# Supplementary Note: Stepwise Edits to a Minibinder Against a LuxR-Type Domain Protein from Leisingera

## Target, site and starting design

The target is an HTH luxR-type domain-containing protein from Leisingera; the chain shown may be one domain of it. LuxR-type helix-turn-helix domains are typically DNA-binding modules of transcription regulators.

Target sequence: MSGSVAELLDEIETTASLDALRHQITPLVSQYFNADHTNYQGICSSGHQFGWGTYPGEWIQRYLEQGYISVDPVFQSCRNCFHPIDWRRLDWSHKSVQNFLADAQAHGIGGQGYSIPLRGPQGQFAVLSVNKSCSDETWHEFIKQRTRDLILTAHAFNERVLHLQPDLVLQAIPRLGRREIEALGLLAKGCGRAEAAVRLGISESTLRTYIETARSKLSAANTTQAVAIAASRGLIAV

The site combines helical residues (Leu18 to Arg22, Gly57 to Gln66, Leu164 to Leu168) with a strand running from His48 to Gly53. It therefore offers a greasy surface (Phe50, Ile60, Leu64), charged residues (Arg22, Glu65, Asp167) and exposed backbone.

The binder is a 73-residue minibinder that meets this site with strands 3 and 4, helix 2 and nearby loops.

Starting design: MKRWRLSPGVSVEMYDNSRGRFYVLRIDDQIVIYLRRLSRRDEEALEELIERLKGGDAEEIMRAMLRFMARYR

The two are predicted to dock like this:
């Protein structure tokens, strides 16, 4: 695929499967940009990761085993900004970062790369990177000529991933127990704690336990917030 | 290291080392999914899912494991 960016975007936007994005489209991105490597990496808030690219599997395993994400200046910079990151502009002077770079180079990862931070709904975060080994002059011309195309490509790629796997942006819905739902529901309707306990046929102490358990499950700072969150998410009727 | 071979070119591997236990989904020698710090209950659920995915193609397996990842985060 050496045509226009419009043709590349059309290929991305019509791709029917994640496996096709991994196996067919990612190499087309490398080909379009004349890059040695392309890598797409998504990271959940839990620290779980997924992704694919052209990097050797041996390097990816090494990266994960060594916990390099904690020292990787490309990843750290992408977490803190919205604009593209030219790897050459990063601070590589710290010893641990130099060791990471040397290990990456030993695995065939070139010294020059460009990374696009990507964000979607519900805190979704990913990075698309291209990398090549070339002179500084060649790299400067690449960035000058290709930055807009790369930004468009990265966003189209991430949007297609989310279209094909919407679970990546689903918010976990806490499961409240029946009594917890009943307790919050009565408070939402304006009952005081004493009245709610009477209506449920329980002690105020037992009611407090249900309220606190529900508050904890919803990660709410207080009862008022718990009621608001539960109502806004449709877990209770107001 | 433990390995489940799910279909040609698709496997799940579990490693248990000084950084803890983690699982990887490997497709054509590429690590596609990395899961760590799972509770024992979540590990049991993951391993049950892996058994059900035997014989599935890469797309089916990838989507199922991403769904698992999103629900157990």
């Amino acid at each position: 695929m050496s045509g226009s960016v419009a043709e590349l975007l059309d290929e991305i936007e019509t791709t029917a499967s994640l496996d096709a994005l991994r196996h067919q489209i990612t190499p087309l991105v490398s080909q379009y940009f004349n890059a040695d490597h392309t890598n797409y990496q998504g990271i959940c808030s839990s620290g779980h990761q997924f992704g694919w690219g052209t990097y050797p599997g041996e390097w990816i395993q090494r990266y994960l085993e060594q916990g390099y994400i904690s020292v990787d200046p490309v990843f750290q910079s992408c977490r803190n900004c919205f604009h593209p990151i030219d790897w050459r502009r990063l601070d590589w002077s710290h010893k641990s970062v130099q060791n990471f770079l040397a290990d990456a180079q030993a695995h065939g990862i070139g010294g020059q790369g460009y990374s696009i931070p990507l964000r979607g709904p519900q805190g979704q975060f990913a990075v698309l990177s291209v990398n090549k080994s070339c002179s500084d002059e060649t790299w400067h011309e690449f960035i000058k000529q290709r930055t807009r195309d790369l930004i468009l490509t990265a966003h189209a790629f991430n949007e297609r991933v989310l279209h094909l796997q919407p679970d990546l942006v689903l918010q976990a819905i806490p499961r409240l127990g029946r009594r917890e739902i009943e307790a919050l529901g009565l408070l939402a309707k304006g009952c005081g704690r004493a009245e709610a306990a009477v209506r449920l046929g329980i002690s105020e102490s037992t009611l407090r336990t249900y309220i606190e358990t529900a508050r904890s499950k919803l990660s709410a700072a207080n009862t008022t917030q718990a009621v608001a969150i539960a109502a806004s998410r449709g877990l209770i009727a107001v | 290291m433990k390995r489940w071979r799910l279909s040609p070119g698709v496997s799940v591997e579990m490693y248990d080392n000084s950084r803890g236990r983690f699982y990887v989904l490997r497709i054509d020698d590429q690590i596609v999914i990395y899961l760590r710090r799972l509770s024992r209950r979540d590990e049991e659920a993951l391993e049950e899912l892996i058994e059900r995915l035997k014989g599935g193609d890469a797309e089916e397996i990838m989507r199922a494991m991403l769904r698992f990842m999103a629900r157990y985060r």

Every structure here is modelled, and every outcome is a computed change in binding rather than a laboratory measurement. Each step is compared with the incumbent, the best design so far.

## Step 1: Ile27→Met/Tyr34→Ala/Arg63→Lys/Arg73→Pro

Binding to the target is what is examined for this four-swap variant, and the predicted result is parity with the incumbent, which stays. On strand 3, Met27 still packs against target Arg22. On strand 4, Ala34 gives up Tyr34's contact with Gln49's side chain but keeps the backbone pairing there and the contact with Leu64. Lys63, on helix 2, still bonds to the backbone of Leu164, and residue 73 is marginal either way. The preserved bonds probably help explain the tie.

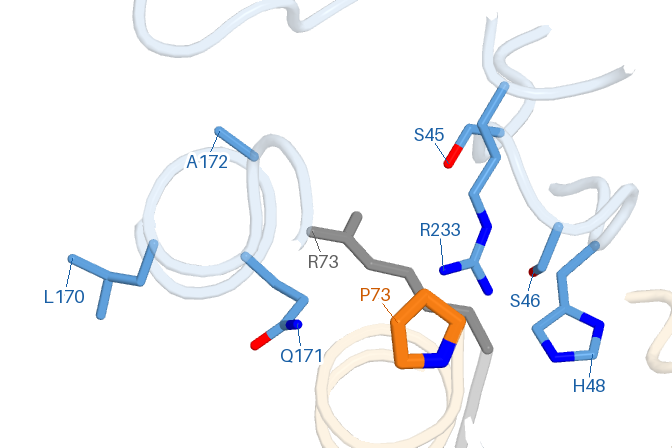
Arg73→Pro beside target Ser46 and His48, with the old side chain gray, the new one orange and the target's residues blue. The close-ups each come from a single predicted structure, whose polar contacts are dashed; some don't hold up in repeat predictions, and the text doesn't count them.

## Step 2: Arg19→His/Val32→Thr/Leu38→Asp/Leu66→Ile

This variant, compared with the incumbent, is predicted to reduce affinity for the target, so the starting design remains in place. Loop residue Arg19 bonds to the backbone of Glu65 and Gln66; His19 keeps only the Gln66 bond. Thr32 retains the strand pairing with Gly51, and residue 38 stays at the edge near His48. On helix 2, Leu66 packs on Phe50 and Gln165, whereas Ile66 loses Phe50 and leans on Asp167 and Leu168 instead. The pose also shifts, so no single swap can be blamed.

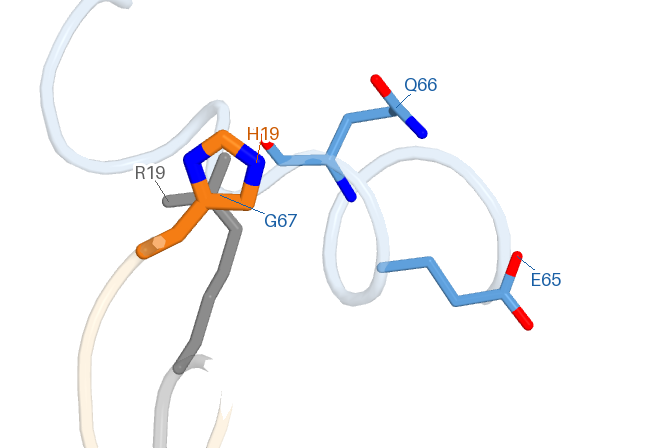
Arg19→His near target Glu65, Gln66 and Gly67.

## Step 3: Arg19→His/Glu59→Gln/Leu66→Lys

The interaction between the target and this variant suffers badly, according to the prediction, and the incumbent stays. His19 now reaches Gly67 and Ser70 rather than Glu65 and Gln66. Glu59, on helix 2, packs on Ser17 and Leu18 and bonds to the backbone of Leu18 and Asp19; Gln59 holds none of this steadily. Lys66 exchanges Phe50 for a salt bridge with Asp167. The pose shifts again, and a likely contributor is the placing of a charge where a greasy side chain had met Phe50.

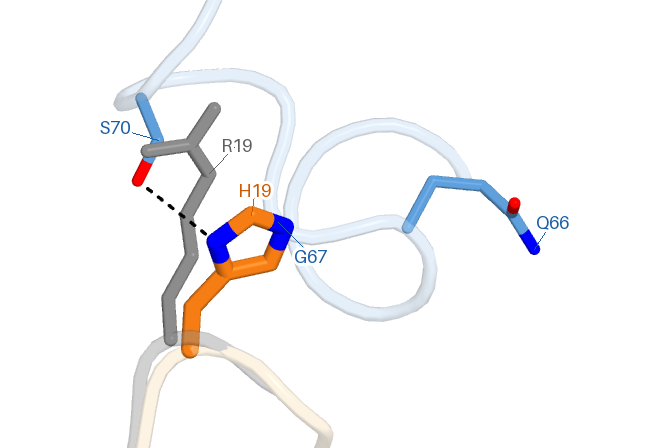
Arg19→His near target Gln66, Gly67 and Ser70, with the old binder laid onto the new pose.

## Step 4: Ile27→Val/Tyr34→Phe/Met69→Ala

Binding to the target is what is examined for this three-swap variant, and the predicted result is a gain over the incumbent. It becomes the new incumbent. Val27 still packs on Arg22, and Phe34 keeps Tyr34's backbone pairing with Gln49 and its packing on Gln49 and Leu64. On helix 2, Met69 touches Cys44, His48 and Phe50; Ala69 touches only His48, while its backbone bonds to Ser46. Binder Met62 now also reaches Trp52. A smaller residue may suit position 69, though the swaps are not separated.

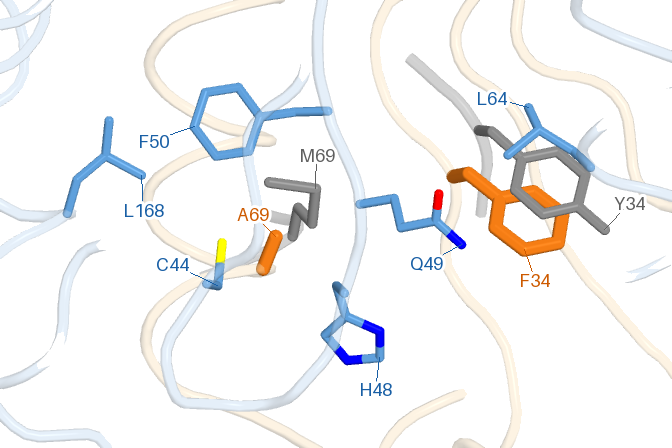
Met69→Ala and Tyr34→Phe near target His48, Gln49, Phe50 and Leu64.

## Step 5: Asp29→Val/Ile33→Thr/Phe34→Val/Ala69→Met

This variant, compared with the incumbent, is predicted to reduce affinity for the target by a large margin, and it is set aside. Beforehand, Asp29 and Ile33 make only marginal contacts, near Gly57 and near Gln49 and Phe50. Phe34 pairs with Gln49 and packs on Leu64, and Ala69 sits against His48. The model gives no trustworthy placement for the variant, so its contacts cannot explain the loss.

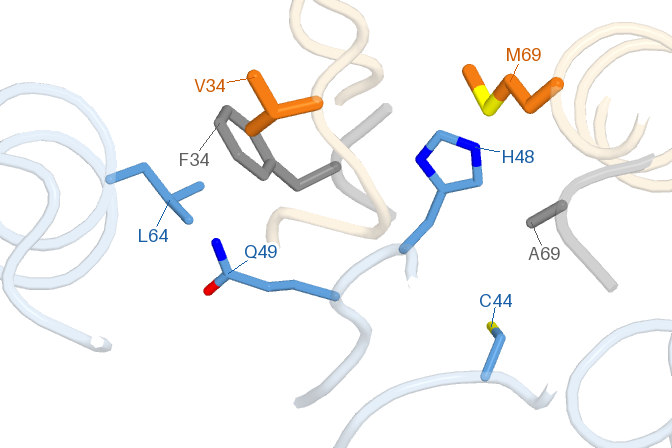
Phe34→Val and Ala69→Met near target Cys44, His48, Gln49 and Leu64.

## Step 6: Phe22→Tyr/Val24→Met/Ile31→Val/Tyr72→His

The interaction between the target and this variant benefits, by prediction, and the design becomes the new incumbent. On strand 3, Phe22 only grazes Glu65, while Tyr22 packs on it and forms a hydrogen bond. Val24 has no steady contact; Met24 packs on Gln61, Leu64 and Glu65. Val31 still covers Gln61 and Leu64, and the backbone of residue 72 still bonds to His48. Arg19 loses its contacts with Gln66. The added reach of Met24 and the hydroxyl of Tyr22 plausibly outweigh that.

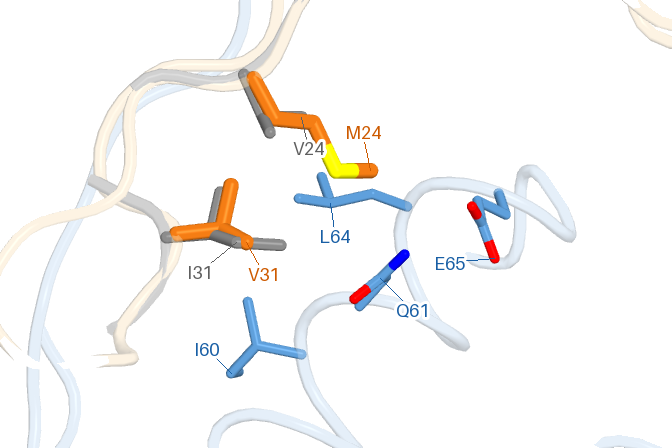
Ile31→Val and Val24→Met near target Ile60, Gln61, Leu64 and Glu65.

## Step 7: Gln30→Met/Phe34→Leu/Leu66→Gln

Binding to the target is what is examined for this three-swap variant, and the predicted result is a large loss relative to the incumbent, which stays. In the incumbent, the Gln30 side chain bonds to the backbone of Gly53, Phe34 packs on Leu64, and Leu66 packs on Phe50 and Gln165. No reliable pose emerges for the variant. One possible factor is that Met30 cannot replace the side-chain hydrogen bond of Gln30.

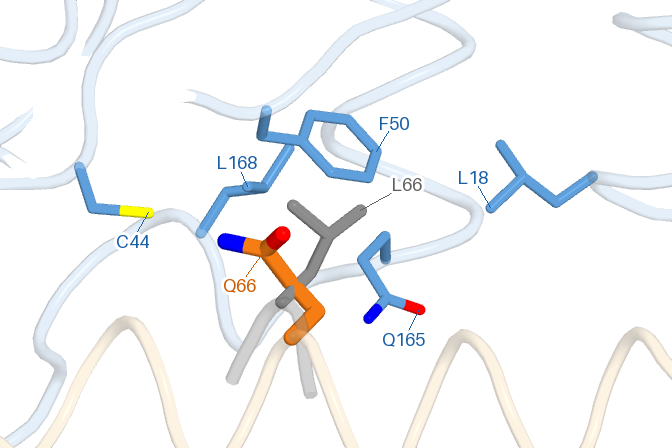
Leu66→Gln near target Phe50, Gln165 and Leu168.

## Step 8: Phe34→Arg/Glu59→Val/Ala70→Gly

This variant, compared with the incumbent, is predicted to reduce affinity for the target severely, and it is not carried forward. Arg34 keeps the backbone pairing and even adds a hydrogen bond to Gln49. Val59, however, touches only Asp19, and Gly70 merely grazes Asp167, on which Ala70 packs. Tyr22 also loses Glu65. Valine's side chain cannot form the hydrogen bonds Glu59 makes to the Leu18 and Asp19 backbone, which may be part of the cost.

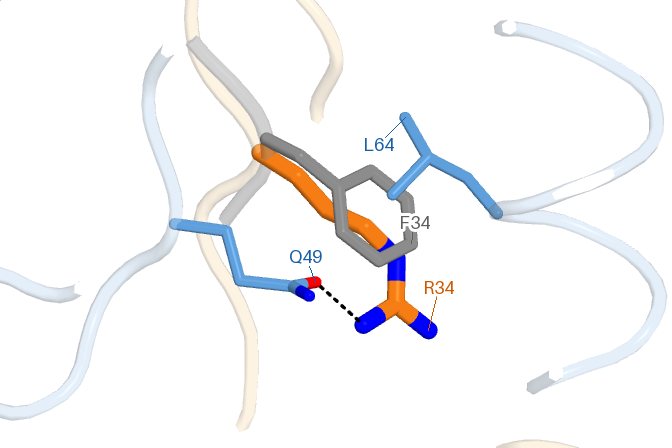
Phe34→Arg near target Gln49 and Leu64.

## Step 9: Tyr22→His/Arg67→Phe/Ala70→Leu/His72→Asn

The interaction between the target and this variant suffers, the prediction says, and the incumbent holds. His22 only brushes Glu65. On helix 2, Phe67 still packs on Asp167 but loses Arg67's salt bridge, and neighboring Arg71 loses its own. Leu70 gains Cys44 and Leu168, while Asn72 keeps the backbone bond to His48. The likeliest reason is that an uncharged ring cannot answer the negative charge of Asp167.

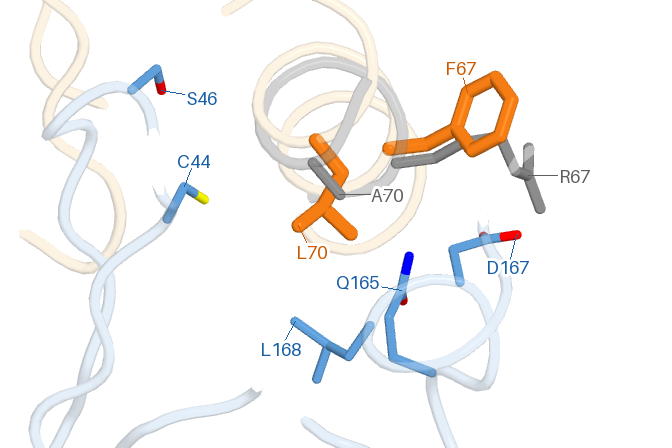
Ala70→Leu and Arg67→Phe near target Cys44, Asp167 and Leu168.

## Step 10: Ile33→Val/Glu59→Asp/Arg63→Lys

Binding to the target is what is examined for this three-swap variant, and the predicted result is parity with the incumbent, which is retained. Val33 sits at the margin as Ile33 did. Asp59 loses the packing on Leu18 but keeps Ser17 and the bonds to the Leu18 and Asp19 backbone. Lys63 keeps only its backbone bond to Gln165, losing the side-chain bonds to Gln165 and to the Leu164 backbone. Asp59's preserved acidic group probably helps hold the balance.

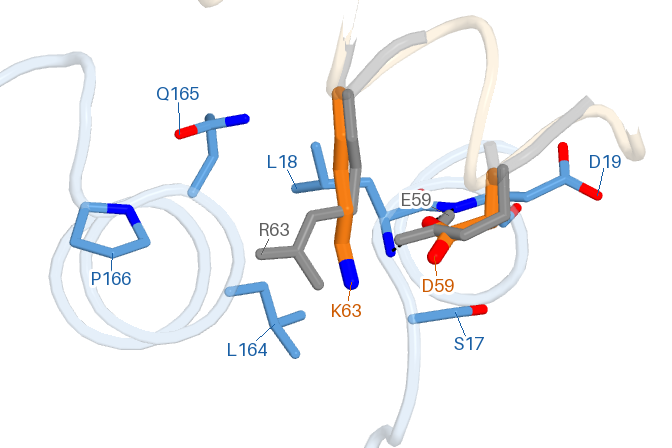
Glu59→Asp and Arg63→Lys near target Ser17, Leu18, Asp19, Leu164 and Gln165.

## Step 11: Ile33→Val/Leu35→Met/Glu59→Asp/Arg63→Lys

This variant, compared with the incumbent, is predicted to preserve affinity for the target, and the incumbent does not change. It is the previous step's variant plus one swap, Leu35→Met on strand 4. Met35 packs on His48 just as Leu35 does, and residues 33, 59 and 63 behave as before. One greasy side chain appears to stand in for the other here.

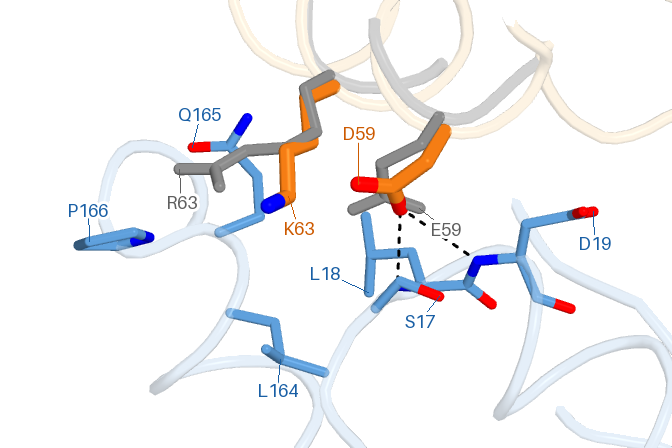
Glu59→Asp and Arg63→Lys, in the variant that also carries Leu35→Met, near target Ser17, Leu18, Asp19 and Gln165.

## Step 12: Arg19→Thr/Leu38→Gln/Met62→Tyr

The interaction between the target and this variant suffers heavily, as predicted, and the incumbent stays. Arg19 bonds to the backbone of Glu65 and packs on it; Thr19 has no steady contact. Met62, on helix 2, spans Leu18, Asp19 and Trp52, but Tyr62 keeps only Leu18. Tyr22 and Met24 lose Glu65 too. Threonine is probably too short to replace arginine, though Tyr62 may matter as much.

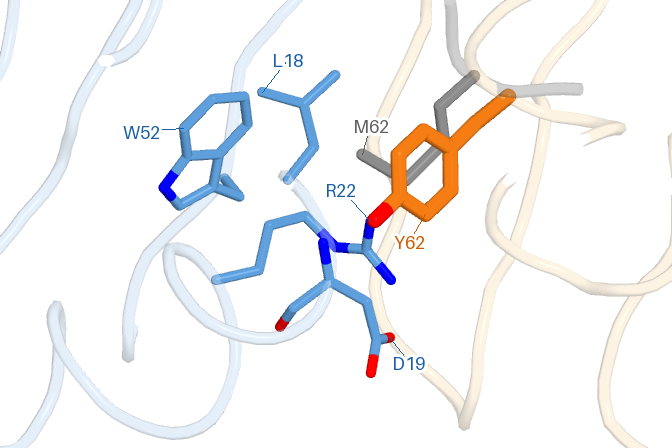
Met62→Tyr near target Leu18, Asp19, Arg22 and Trp52.

## Step 13: Val27→Trp/Val32→Trp/Glu59→Leu/Arg63→Ser

Binding to the target is what is examined for this four-swap variant, and the predicted result is a loss relative to the incumbent, which stays. Trp27 adds Asp19 to Arg22, and Trp32 spreads over Gln49, Phe50, Ile60 and Leu64 while keeping the pairing with Gly51. Leu59 only grazes its old partners, and Ser63 loses the Leu164 bond. The broad new aromatic contacts apparently do not repay what is lost, perhaps because leucine cannot make Glu59's hydrogen bonds.

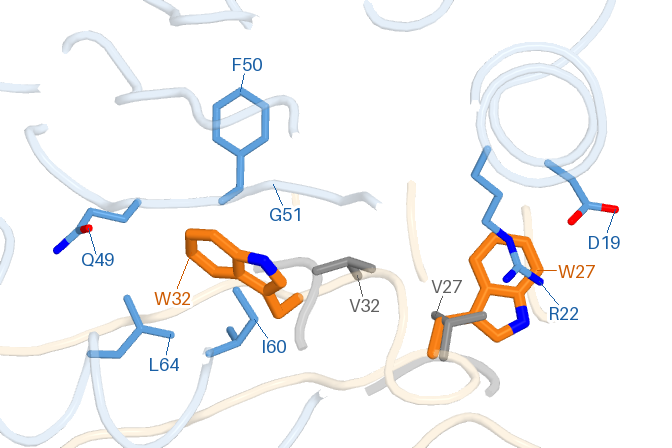
Val32→Trp and Val27→Trp near target Asp19, Arg22, Phe50, Ile60 and Leu64.

## Step 14: Val32→Thr/Phe34→Thr/Leu35→Ile

This variant, compared with the incumbent, is predicted to reduce affinity for the target, and it goes no further. All three swaps lie on strand 4. Thr32 still pairs with Gly51, Thr34 still pairs with Gln49 and touches Leu64, and Ile35 still packs on His48. Nearby, Met24 loses Glu65, and Val31 trades Leu64 for Ile60. These modest changes explain little of the result.

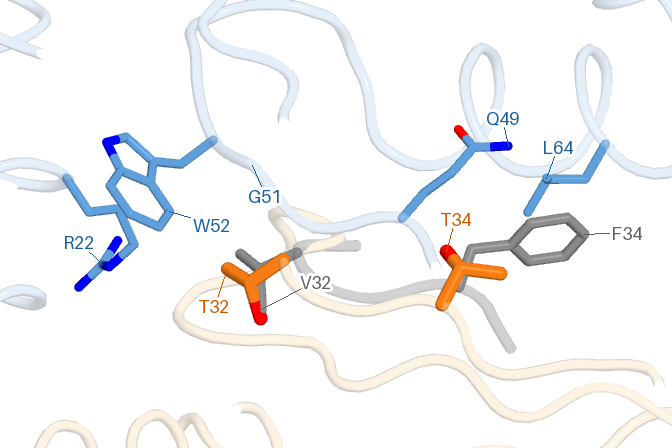
Val32→Thr and Phe34→Thr near target Gln49, Gly51 and Leu64.

## Step 15: Asp28→Glu/Ile33→Val/Arg63→Gln/Leu66→Arg

The interaction between the target and this variant suffers greatly, on the model's prediction, and the incumbent remains. Asp28, in a loop, forms a salt bridge with Arg22; Arg63 bonds to Gln165 and the Leu164 backbone; Leu66 packs on Phe50 and Gln165. The variant has no dependable pose. Ile33→Val also appears in two variants at parity, so it is an unlikely cause; a charge at position 66, beside Phe50, is a more plausible one.

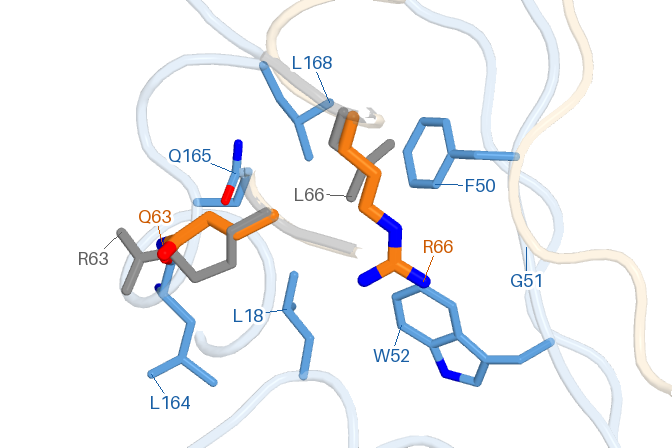
Arg63→Gln and Leu66→Arg near target Phe50, Leu164 and Gln165, with the variant laid onto the earlier design's pose.

## Step 16: Phe34→Ile/Met62→Trp/Arg63→Trp/Ala70→Asp

Binding to the target is what is examined for this four-swap variant, and the predicted result is a large loss relative to the incumbent, which is kept. Ile34 preserves the pairing with Gln49 and the contact with Leu64. Trp62 exchanges Asp19 for Arg22, and Trp63 packs on Leu18, Leu164 and Gln165 but loses every hydrogen bond. Asp70 drops Asp167 for Cys44 and Leu168, and Asp28 loses its salt bridge. Adding a negative charge near Asp167 may be one source of the trouble.

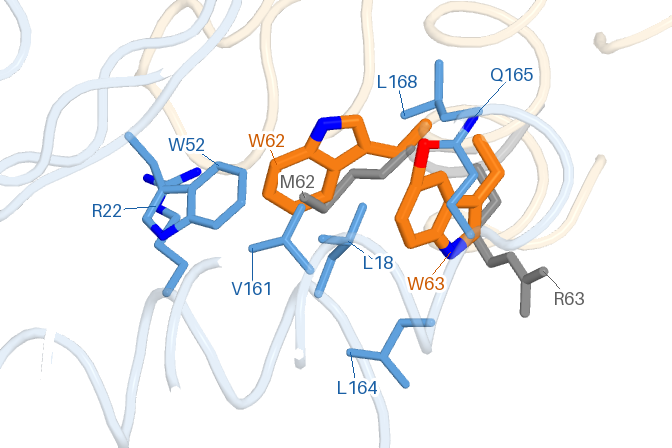
Arg63→Trp and Met62→Trp near target Leu18, Arg22, Trp52, Leu164 and Gln165.

## Step 17: Tyr22→Glu/Leu38→Lys/Arg73→Ser

This variant, compared with the incumbent, is predicted to reduce affinity for the target, so the incumbent stands. Glu22 has no steady contact, where Tyr22 packs on and bonds to Glu65. Arg19 and Met24 also lose their packing on Glu65. Residues 38 and 73 are marginal before and after. Like charges at binder Glu22 and target Glu65 probably repel.

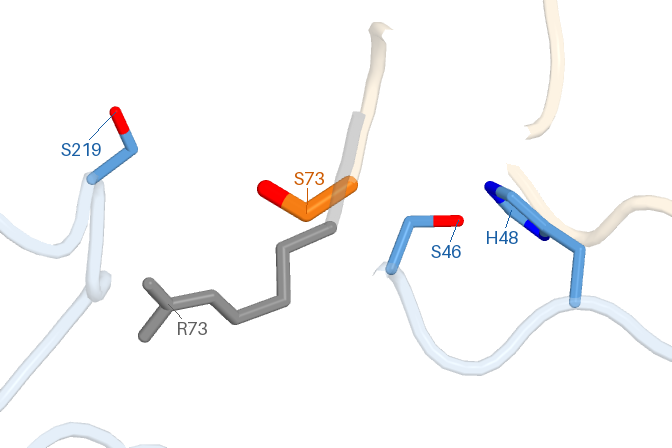
Arg73→Ser near target Ser46, His48 and Ser219.

## Step 18: Arg19→Lys/Tyr22→Phe/Gln30→Leu/Glu59→Arg

The interaction between the target and this variant suffers severely, in the computed ranking, and the incumbent is unchanged. The four residues replaced contact the backbone of Glu65 (Arg19), the Glu65 side chain (Tyr22), the backbone of Gly53 (Gln30), and Ser17, Leu18 and Asp19 (Glu59). The variant's pose is not reliable enough to read. Still, neither Phe22 nor Leu30 has a side chain able to hydrogen-bond as its predecessor does, which may contribute.

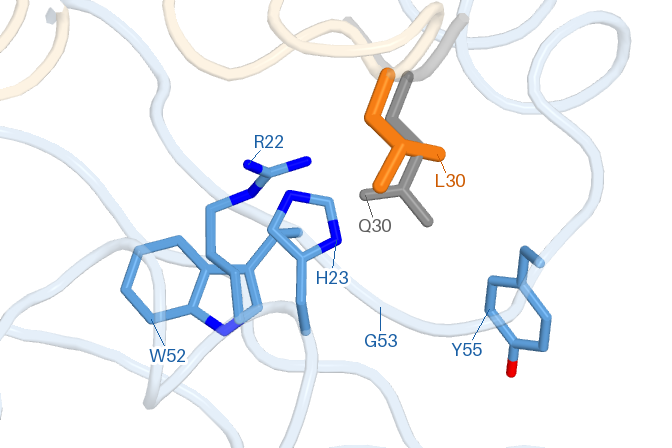
Gln30→Leu near target Arg22, Trp52 and Gly53.

## The final design

The overall best is the variant from Step 6, predicted to bind better than the starting design. It carries Phe22→Tyr, Val24→Met, Ile27→Val, Ile31→Val, Tyr34→Phe, Met69→Ala and Tyr72→His.

Final design: MKRWRLSPGVSVEMYDNSRGRYYMLRVDDQVVIFLRRLSRRDEEALEELIERLKGGDAEEIMRAMLRFAARHR

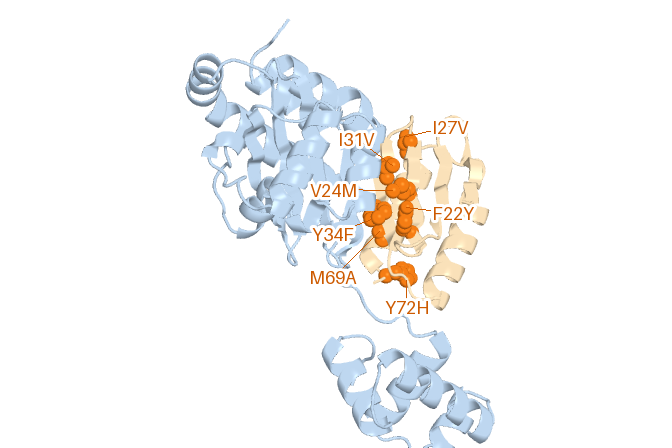
The whole final complex, with the target pale blue, the binder pale orange and the side chains that differ from the start as orange spheres.

## What this target wants from a binder

The predictions favor an acidic residue at 59, facing the Leu18 and Asp19 backbone: aspartate holds parity twice, while Gln, Val, Leu and Arg appear only in losing variants. They favor leucine at 66, against Phe50; Ile, Lys, Gln and Arg all occur in losses. Arginine suits 19, beside Glu65, and 67, opposite Asp167. Because these swaps came in groups, each lesson is a tendency rather than a proof.

Strand 3 seems to want tyrosine at 22 and a long, greasy methionine at 24, around Glu65 and Leu64. Gln30 and Asp28 supply polar contacts to Gly53 and Arg22. On strand 4, backbone pairing with Gln49 and Gly51 survives many swaps, so pairing alone does not secure a good prediction. Phe34 is in the best design, yet alanine there tied in the starting background.

On helix 2, methionine at 62 and small alanines at 69 and 70 are favored. Some positions are forgiving: 33 accepts valine, 35 accepts methionine, and 63 accepts lysine. What the predictions advise against is acid near Glu65 or Asp167, charge beside Phe50, and bulky aromatics bought at the expense of hydrogen bonds.